# Shaping a minibinder against adenylosuccinate lyase

The binder covers a mostly helical surface of bacterial adenylosuccinate lyase, where aromatic and aliphatic side chains lie among charged ones.

Target sequence: MELSSLTAVSPVDGRYGDKVSALRGIFSEYGLLKFRVQVEVRWLQKLAAHAAIKEVPAFAADAIGYLDAIVASFSEEDAARIKTIERTTNHDVKAVEYFLKEKVAEIPELHAVSEFIHFACTSEDINNLSHALMLKTARDEVILPYWRQTD

Starting binder, 90 residues: GNFFEFFLEEADDPEEALEEAIEAAKEDLDGGGLSSATFIYLVDAIVVMTVRLANSDDSSEKNKKFLKRFLKFFDEVLEKFDDDFFDFFQ

Predicted structure:
Amino acid sequence: MELSSLTAVSPVDGRYGDKVSALRGIFSEYGLLKFRVQVEVRWLQKLAAHAAIKEVPAFAADAIGYLDAIVASFSEEDAARIKTIERTTNHDVKAVEYFLKEKVAEIPELHAVSEFIHFACTSEDINNLSHALMLKTARDEVILPYWRQTD
Amino acid sequence: GNFFEFFLEEADDPEEALEEAIEAAKEDLDGGGLSSATFIYLVDAIVVMTVRLANSDDSSEKNKKFLKRFLKFFDEVLEKFDDDFFDFFQ
Repeated sequence: MELSSLTAVSPVDGRYGDKVSALRGIFSEYGLLKFRVQVEVRWLQKLAAHAAIKEVPAFAADAIGYLDAIVASFSEEDAARIKTIERTTNHDVKAVEYFLKEKVAEIPELHAVSEFIHFACTSEDINNLSHALMLKTARDEVILPYWRQTD
Repeated sequence: GNFFEFFLEEADDPEEALEEAIEAAKEDLDGGGLSSATFIYLVDAIVVMTVRLANSDDSSEKNKKFLKRFLKFFDEVLEKFDDDFFDFFQ
């Protein structure tokens, strides 16, 4: 992942660029936005999988695949779109909600339940979950593999 | 703004800074959730540790022992989260 304003890890990225490049997808504005999107998508999928929540019926395989692809293919352009929305909402997590509502608008099954994106969650819930995923991902994908090479 | 604009500069004693960040994280999690300030502290420490792992000059036996201790503390922080949580949100 190339260095940009969205993928920069910290002010030290310019000094230690090669050495922190493995963290750019995780500990960056892009990374934070990606993990927030991931948490919101997984939450919606969990609502649909819960039999007691009749307002969000079980999703067909194509709808599940579409939601999975939003996360798996999350791009710097998607991150830039969320930052643009944030200028109008003045709320970072709210911008993620609106981004997801846009992404699902053309899929009738998902559009029908778009009001359940972020349902019963606070922004603090999303941030706590996102931060935990970022820490686990950094350990599992960067730190442990590198440590095993030096052990 | 950018969430990561509050990164701390490199600490004079990065091992002590890392241990303090881990202890703050454990305290926050015992209190119900990891604060943004503590999260930023952990990220800064992880960046410093990643730089040390990548630097051939830091491959000494002392560095290896310190990095093993860091990984153990990192595991302790992550153990505060339910295993089902990671299965659901990954």

All structures here are computed, and every gain or loss in binding is a prediction rather than a measurement. Each variant makes changes to the binder and is compared with the parent, the best design up to that point.

## 1. L53->K and F86->D

Problem: What happens when L53->K and F86->D put charges in place of hydrophobic side chains?

Solution: The predicted effect is negative. K53 still lies against target Y146 and reaches W147, but loses the backbone hydrogen bond to Y146. F86 rests on target A132, L133 and K136, whereas D86 only grazes K46. Uncovering that largely nonpolar patch is a plausible cost, though either change could be responsible. The starting design remains the parent.

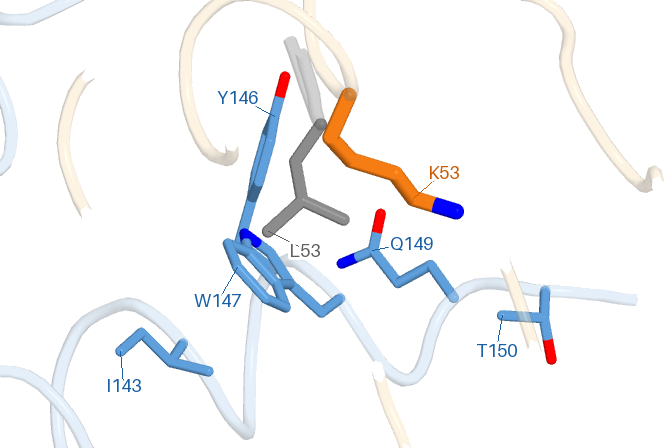
L53->K near target Y146 and W147, with the old side chain gray, the new one orange and target residues blue. In every panel, a dashed line is a polar contact in that particular model; the discussion ignores those that don't recur across predictions.

## 2. D44->Q and F85->M

Problem: How does the binder fare with D44->Q and F85->M?

Solution: This pair is predicted to be helpful, and both changes are carried forward. Position 44, in helix 3, loses its charge but makes no lasting target contact in either form. In helix 5, the flexible M85 keeps the phenylalanine's contact with target L129 and gives up A132. The contacts do not explain the gain.

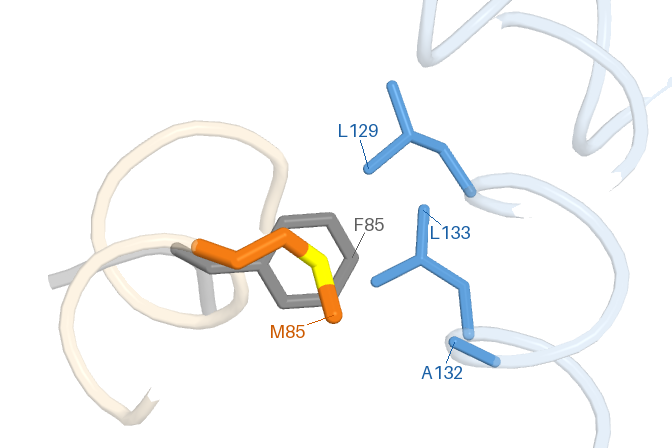
F85->M beside target L129, A132 and L133.

## 3. A54->S and F74->L

Problem: What follows from adding a hydroxyl with A54->S and removing a ring with F74->L?

Solution: The changes are predicted to be harmless but bring no gain, so the parent stays. S54 picks up a contact with target K19. In helix 4, the smaller L74 keeps target R139 but no longer reaches L135. These small differences may offset each other.

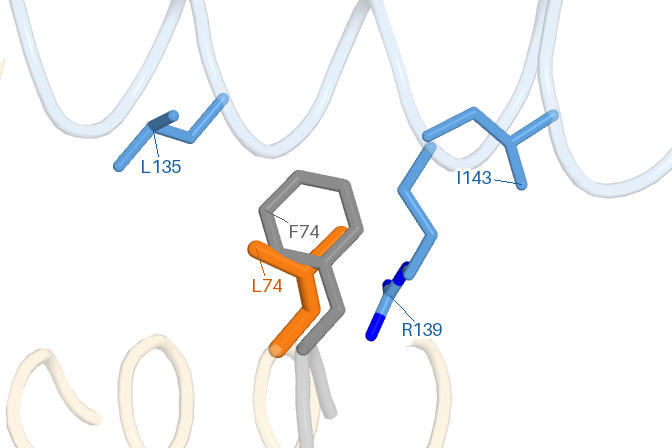
F74->L with target L135, R139 and I143.

## 4. T50->V and F74->Y

Problem: T50->V removes a hydroxyl and F74->Y adds one, so what is the net result?

Solution: The predicted effect is positive, and this variant becomes the parent. V50, in helix 3, keeps target L23 and trades Y146 for I143, an aliphatic neighbor well suited to valine. Y74 retains target L135 and R139, adds I143, and hydrogen-bonds to the backbone of L135. Both changes look chemically favorable, and their contributions cannot be separated.

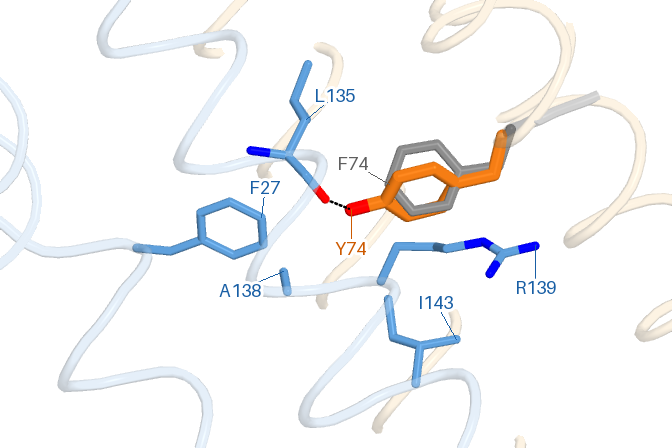
F74->Y among target F27, L135, A138, R139 and I143.

## 5. V50->E and D75->I

Problem: What if V50->E introduces an acid while D75->I takes one away?

Solution: The pair is predicted to be very harmful and is dropped. E50 loses target I143 and puts a carboxylate beside the nonpolar L23. I75 cannot form the salt bridge that D75 makes with target R139, and only brushes that arginine. Each new side chain seems mismatched to its surroundings.

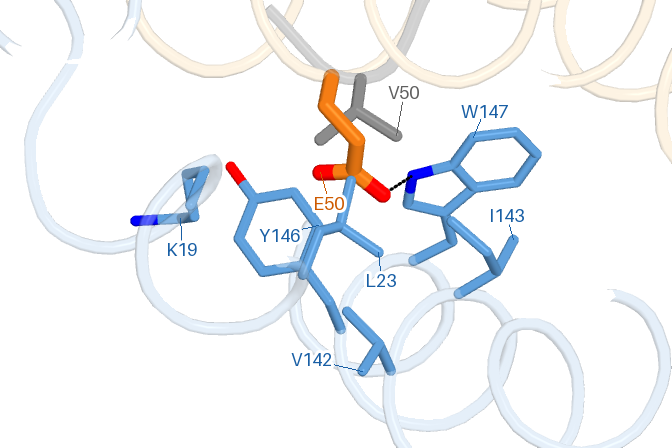
V50->E with target K19, L23, I143 and Y146.

## 6. A37->E and I40->S

Problem: Does making helix 3 more polar, through A37->E and I40->S, matter?

Solution: Both together are predicted to be harmless, with no advantage over the parent, which is kept. Neither position holds a contact with the target before or after, which probably explains the tolerance.

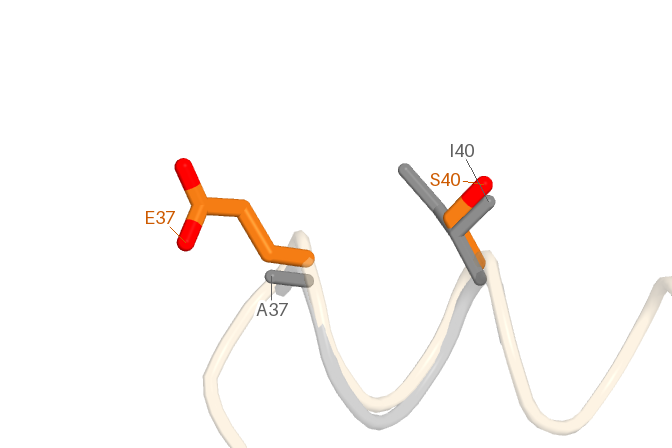
A37->E and I40->S, with no target residue near enough to be drawn.

## 7. L53->F and F86->D

Problem: What does L53->F do in combination with F86->D?

Solution: The predicted effect is strongly negative, and the parent stands. F53 meets target W147 but loses Y146, including the backbone hydrogen bond. D86 again abandons target A132, L133 and K136. Variant 1 shares both the lost hydrogen bond and the aspartate, so both remain suspects.

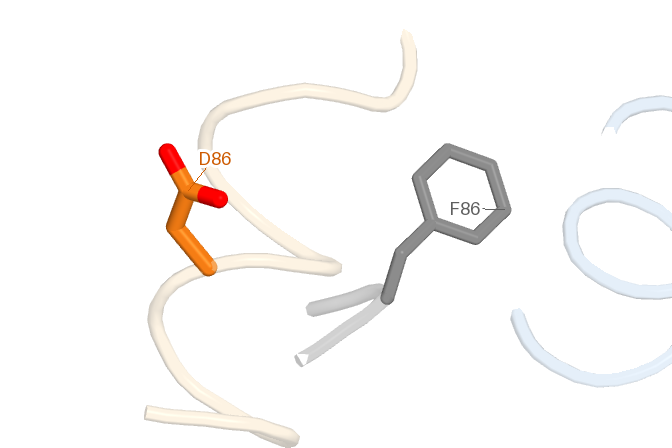
F86->D, with the old binder laid onto the new pose and no target residue close enough to show.

## 8. V51->L and L67->I

Problem: How do the aliphatic swaps V51->L and L67->I turn out?

Solution: Their predicted effect is neutral, and neither is adopted. The longer L51 touches target V20 instead of Y16, while I67 stays against target W147. Binder L53 loses its backbone hydrogen bond to target Y146 here too, which suggests that this bond is not indispensable.

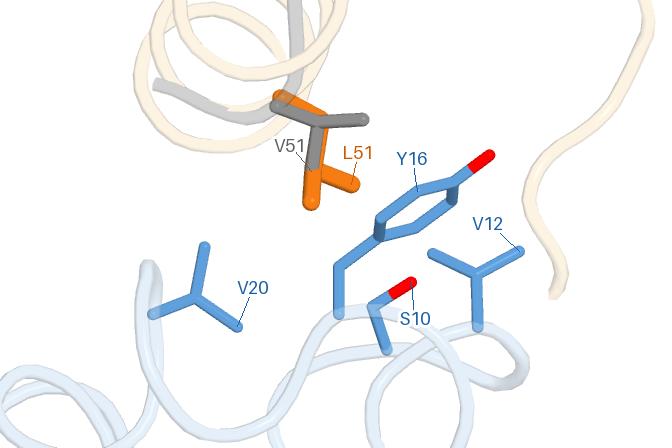
V51->L near target V12, Y16 and V20.

## 9. S36->F and V47->I

Problem: What comes of enlarging helix 3 side chains with S36->F and V47->I?

Solution: The variant is predicted to be harmless but no better, leaving the parent in place. Position 36 only skims target H131 in either form, and position 47 remains at the fringe of target L23 and F27. The added bulk finds no firm contact.

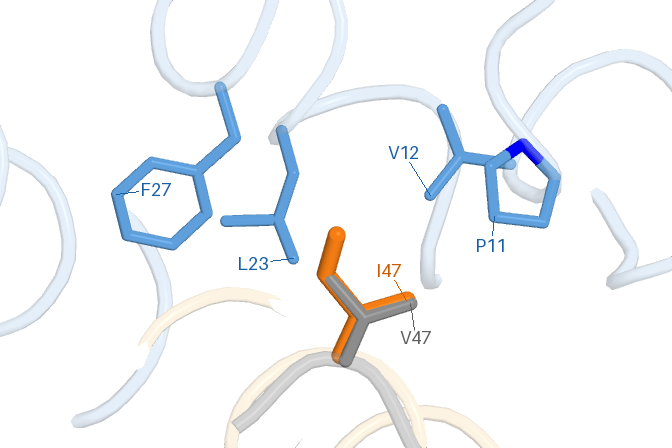
V47->I with target P11, V12, L23 and F27.

## 10. V47->R and L78->F

Problem: How does the interface respond to V47->R and L78->F?

Solution: These changes are predicted to be very harmful and are discarded. R47 gains contact with target F27 and a hydrogen bond to its backbone, while F78 keeps the leucine's target partners, L135, K136 and R139. The contacts alone do not account for the loss. Burying a charge near F27, or crowding position 78 with a ring, may be costly.

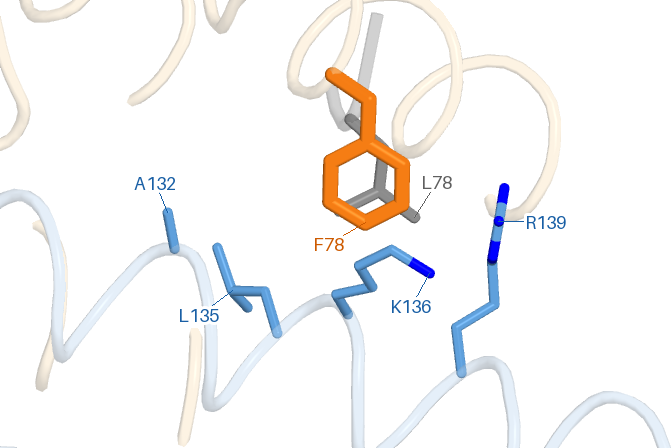
L78->F against target A132, L135, K136 and R139.

## 11. F4->L and G32->Y

Problem: What is the result of F4->L and G32->Y, both in loops?

Solution: The predicted effect is negative, so neither is retained. L4 loses the contact F4 makes with target V20, and Y32 lacks even the glycine's faint touch on target N128. Binder V50 and F70 also leave target I143, though I46 and M49 reach it. Replacing a flexible glycine may disturb the loop.

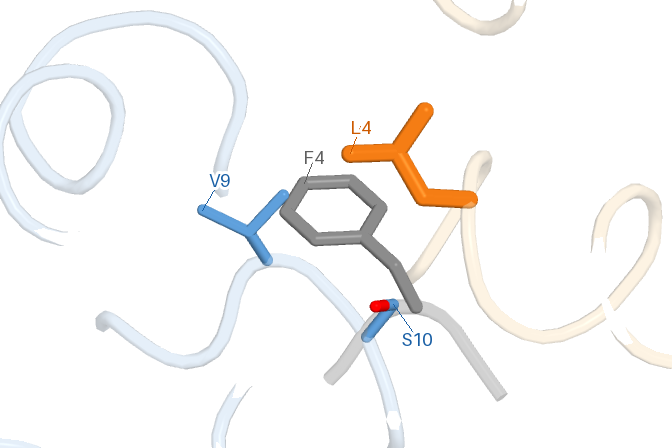
F4->L near target V9 and S10, with the old binder laid onto the new pose.

## 12. L67->Y and F88->Y

Problem: What do tyrosines from L67->Y and F88->Y contribute?

Solution: Together they are predicted to be harmful, and the parent is unchanged. Y67 still contacts target W147. Y88, in helix 5, gives up target W43 and hydrogen-bonds to the backbone of R42 and K46. The binder also settles differently, and its F39 leaves target H131, M134 and L135. That lost packing may outweigh the new hydrogen bonds.

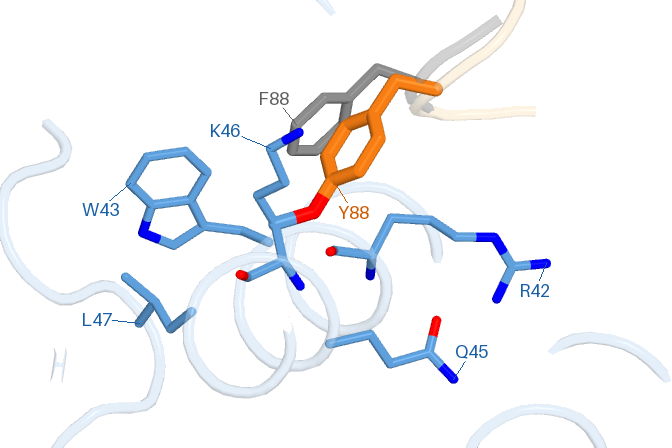
F88->Y beside target R42, W43 and K46.

## 13. F3->L and V77->I

Problem: Do F3->L and V77->I make a difference?

Solution: They are predicted to be harmless, without improving on the parent, and are left behind. Position 3, near the N-terminus, has no persistent target partner either way. Position 77, in helix 4, stays just at the edge of target L135.

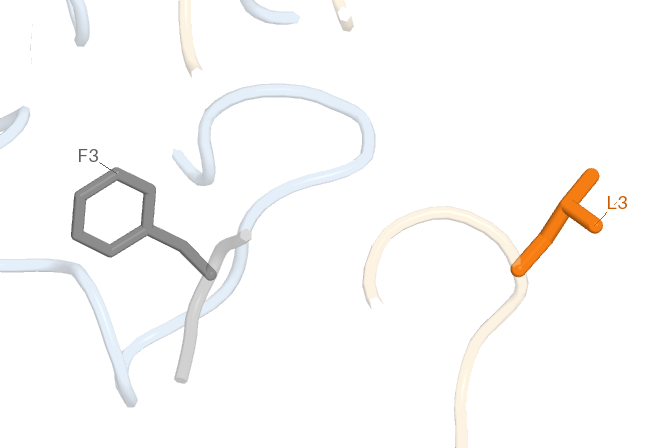
F3->L, with the old binder laid onto the new pose and no target residue within drawing range.

## 14. F70->L and Y74->W

Problem: What happens in helix 4 when F70->L shrinks one side chain and Y74->W enlarges another?

Solution: Here the predicted effect is negative, and the parent holds. W74 preserves the tyrosine's contacts, including the hydrogen bond to the target L135 backbone, and adds A138. However, L70 falls short of target I143, which binder V50 also loses, and binder L78 parts from target R139. Thinner packing around I143 is a possible cause.

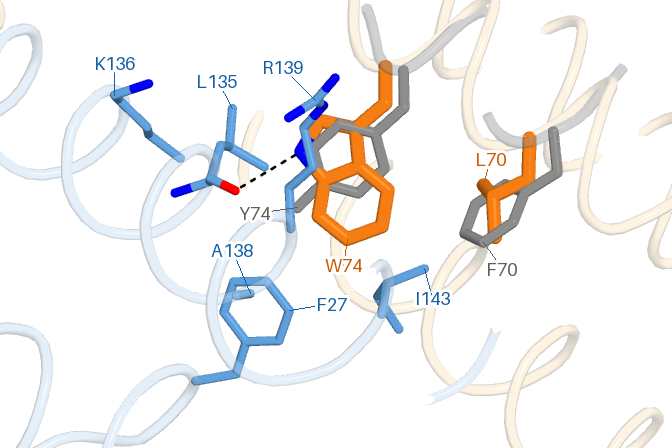
Y74->W and F70->L with target L135, A138, R139 and I143.

## 15. L67->F and F81->L

Problem: How does the binder take gaining a ring through L67->F and losing one through F81->L?

Solution: The exchange is predicted to be harmful and is not kept. F67 adds target I143 to its contact with W147, and L81, in a loop, still meets target A132. These contacts offer no clear explanation. Farther away, binder F89 loses target L133 and binder Q90 loses its backbone hydrogen bond to target Q38, so a looser C-terminus may contribute.

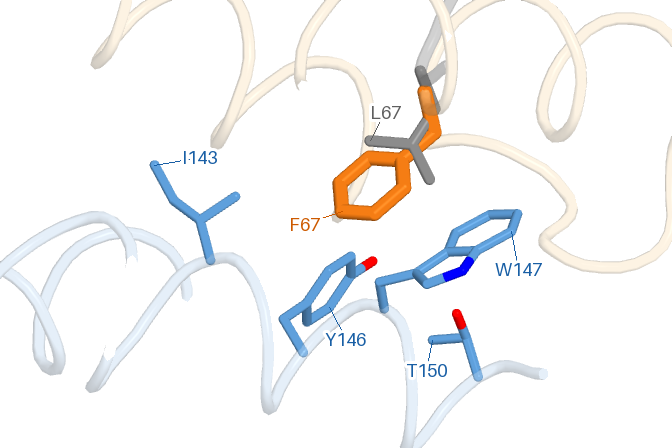
L67->F near target I143, Y146 and W147.

## 16. L67->Q and F86->E

Problem: What do the polar replacements L67->Q and F86->E bring?

Solution: Their predicted effect is negative, and the parent is retained. Q67 remains against target W147, but E86 loses target A132, L133 and K136. The binder repositions, with its V51 leaving target Y16 and its F70 moving from target I143 to W147. An acid again seems a poor substitute for F86, although it is never tested alone.

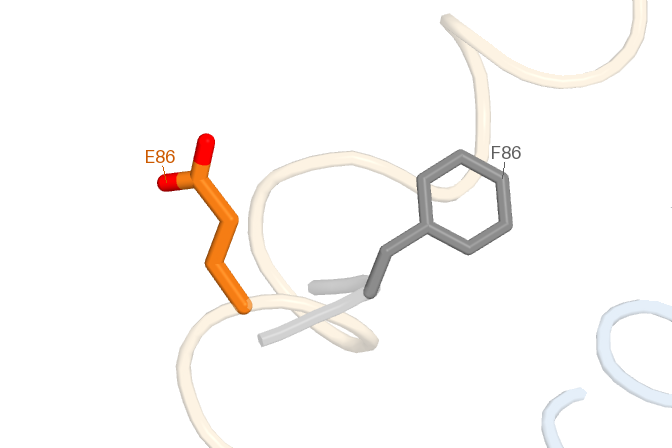
F86->E, with the old binder laid onto the new pose and no target residue near enough to appear.

## What this target wants from a binder

The best design is variant 4, carrying D44->Q, T50->V, F74->Y and F85->M. Its modelled interface is confident, and it is predicted to bind far better than the starting design.

Final binder: GNFFEFFLEEADDPEEALEEAIEAAKEDLDGGGLSSATFIYLVQAIVVMVVRLANSDDSSEKNKKFLKRFLKFYDEVLEKFDDDMFDFFQ

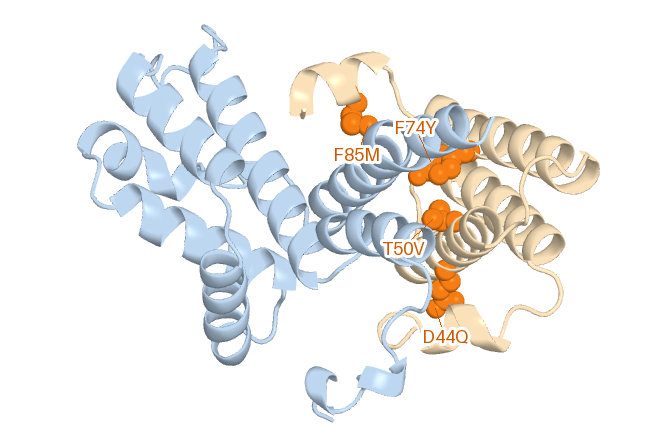
The final complex, with the target pale blue, the binder pale orange and the side chains that differ from the start as orange spheres.

The predictions favor broad hydrophobic coverage, with polar groups placed where they have partners. In binder helix 3, F39 covers target H131, M134 and L135, L53 meets Y146, and a small nonpolar residue at position 50 fits between L23 and I143.

In helix 4, they favor leucine or isoleucine at position 67 against target W147, phenylalanine at 70 against I143, and leucine at 78 against L135 and K136. Tyrosine at binder position 74 combines packing with a hydrogen bond to the target backbone, and binder D75 pairs with target R139. In helix 5, M85 meets target L129, while the rings of F86, F88 and F89 cover target A132, L133, W43 and V39.

Because the changes come in pairs, the cautions are inferences. The predictions argue against acids at binder positions 50 and 86, arginine at 47, rings at 67 and 78, and loss of the D75 salt bridge. Changes at peripheral positions such as 3, 36, 37, 40 and 77 appear to matter little, and an extra hydrogen bond does not by itself ensure better predicted binding.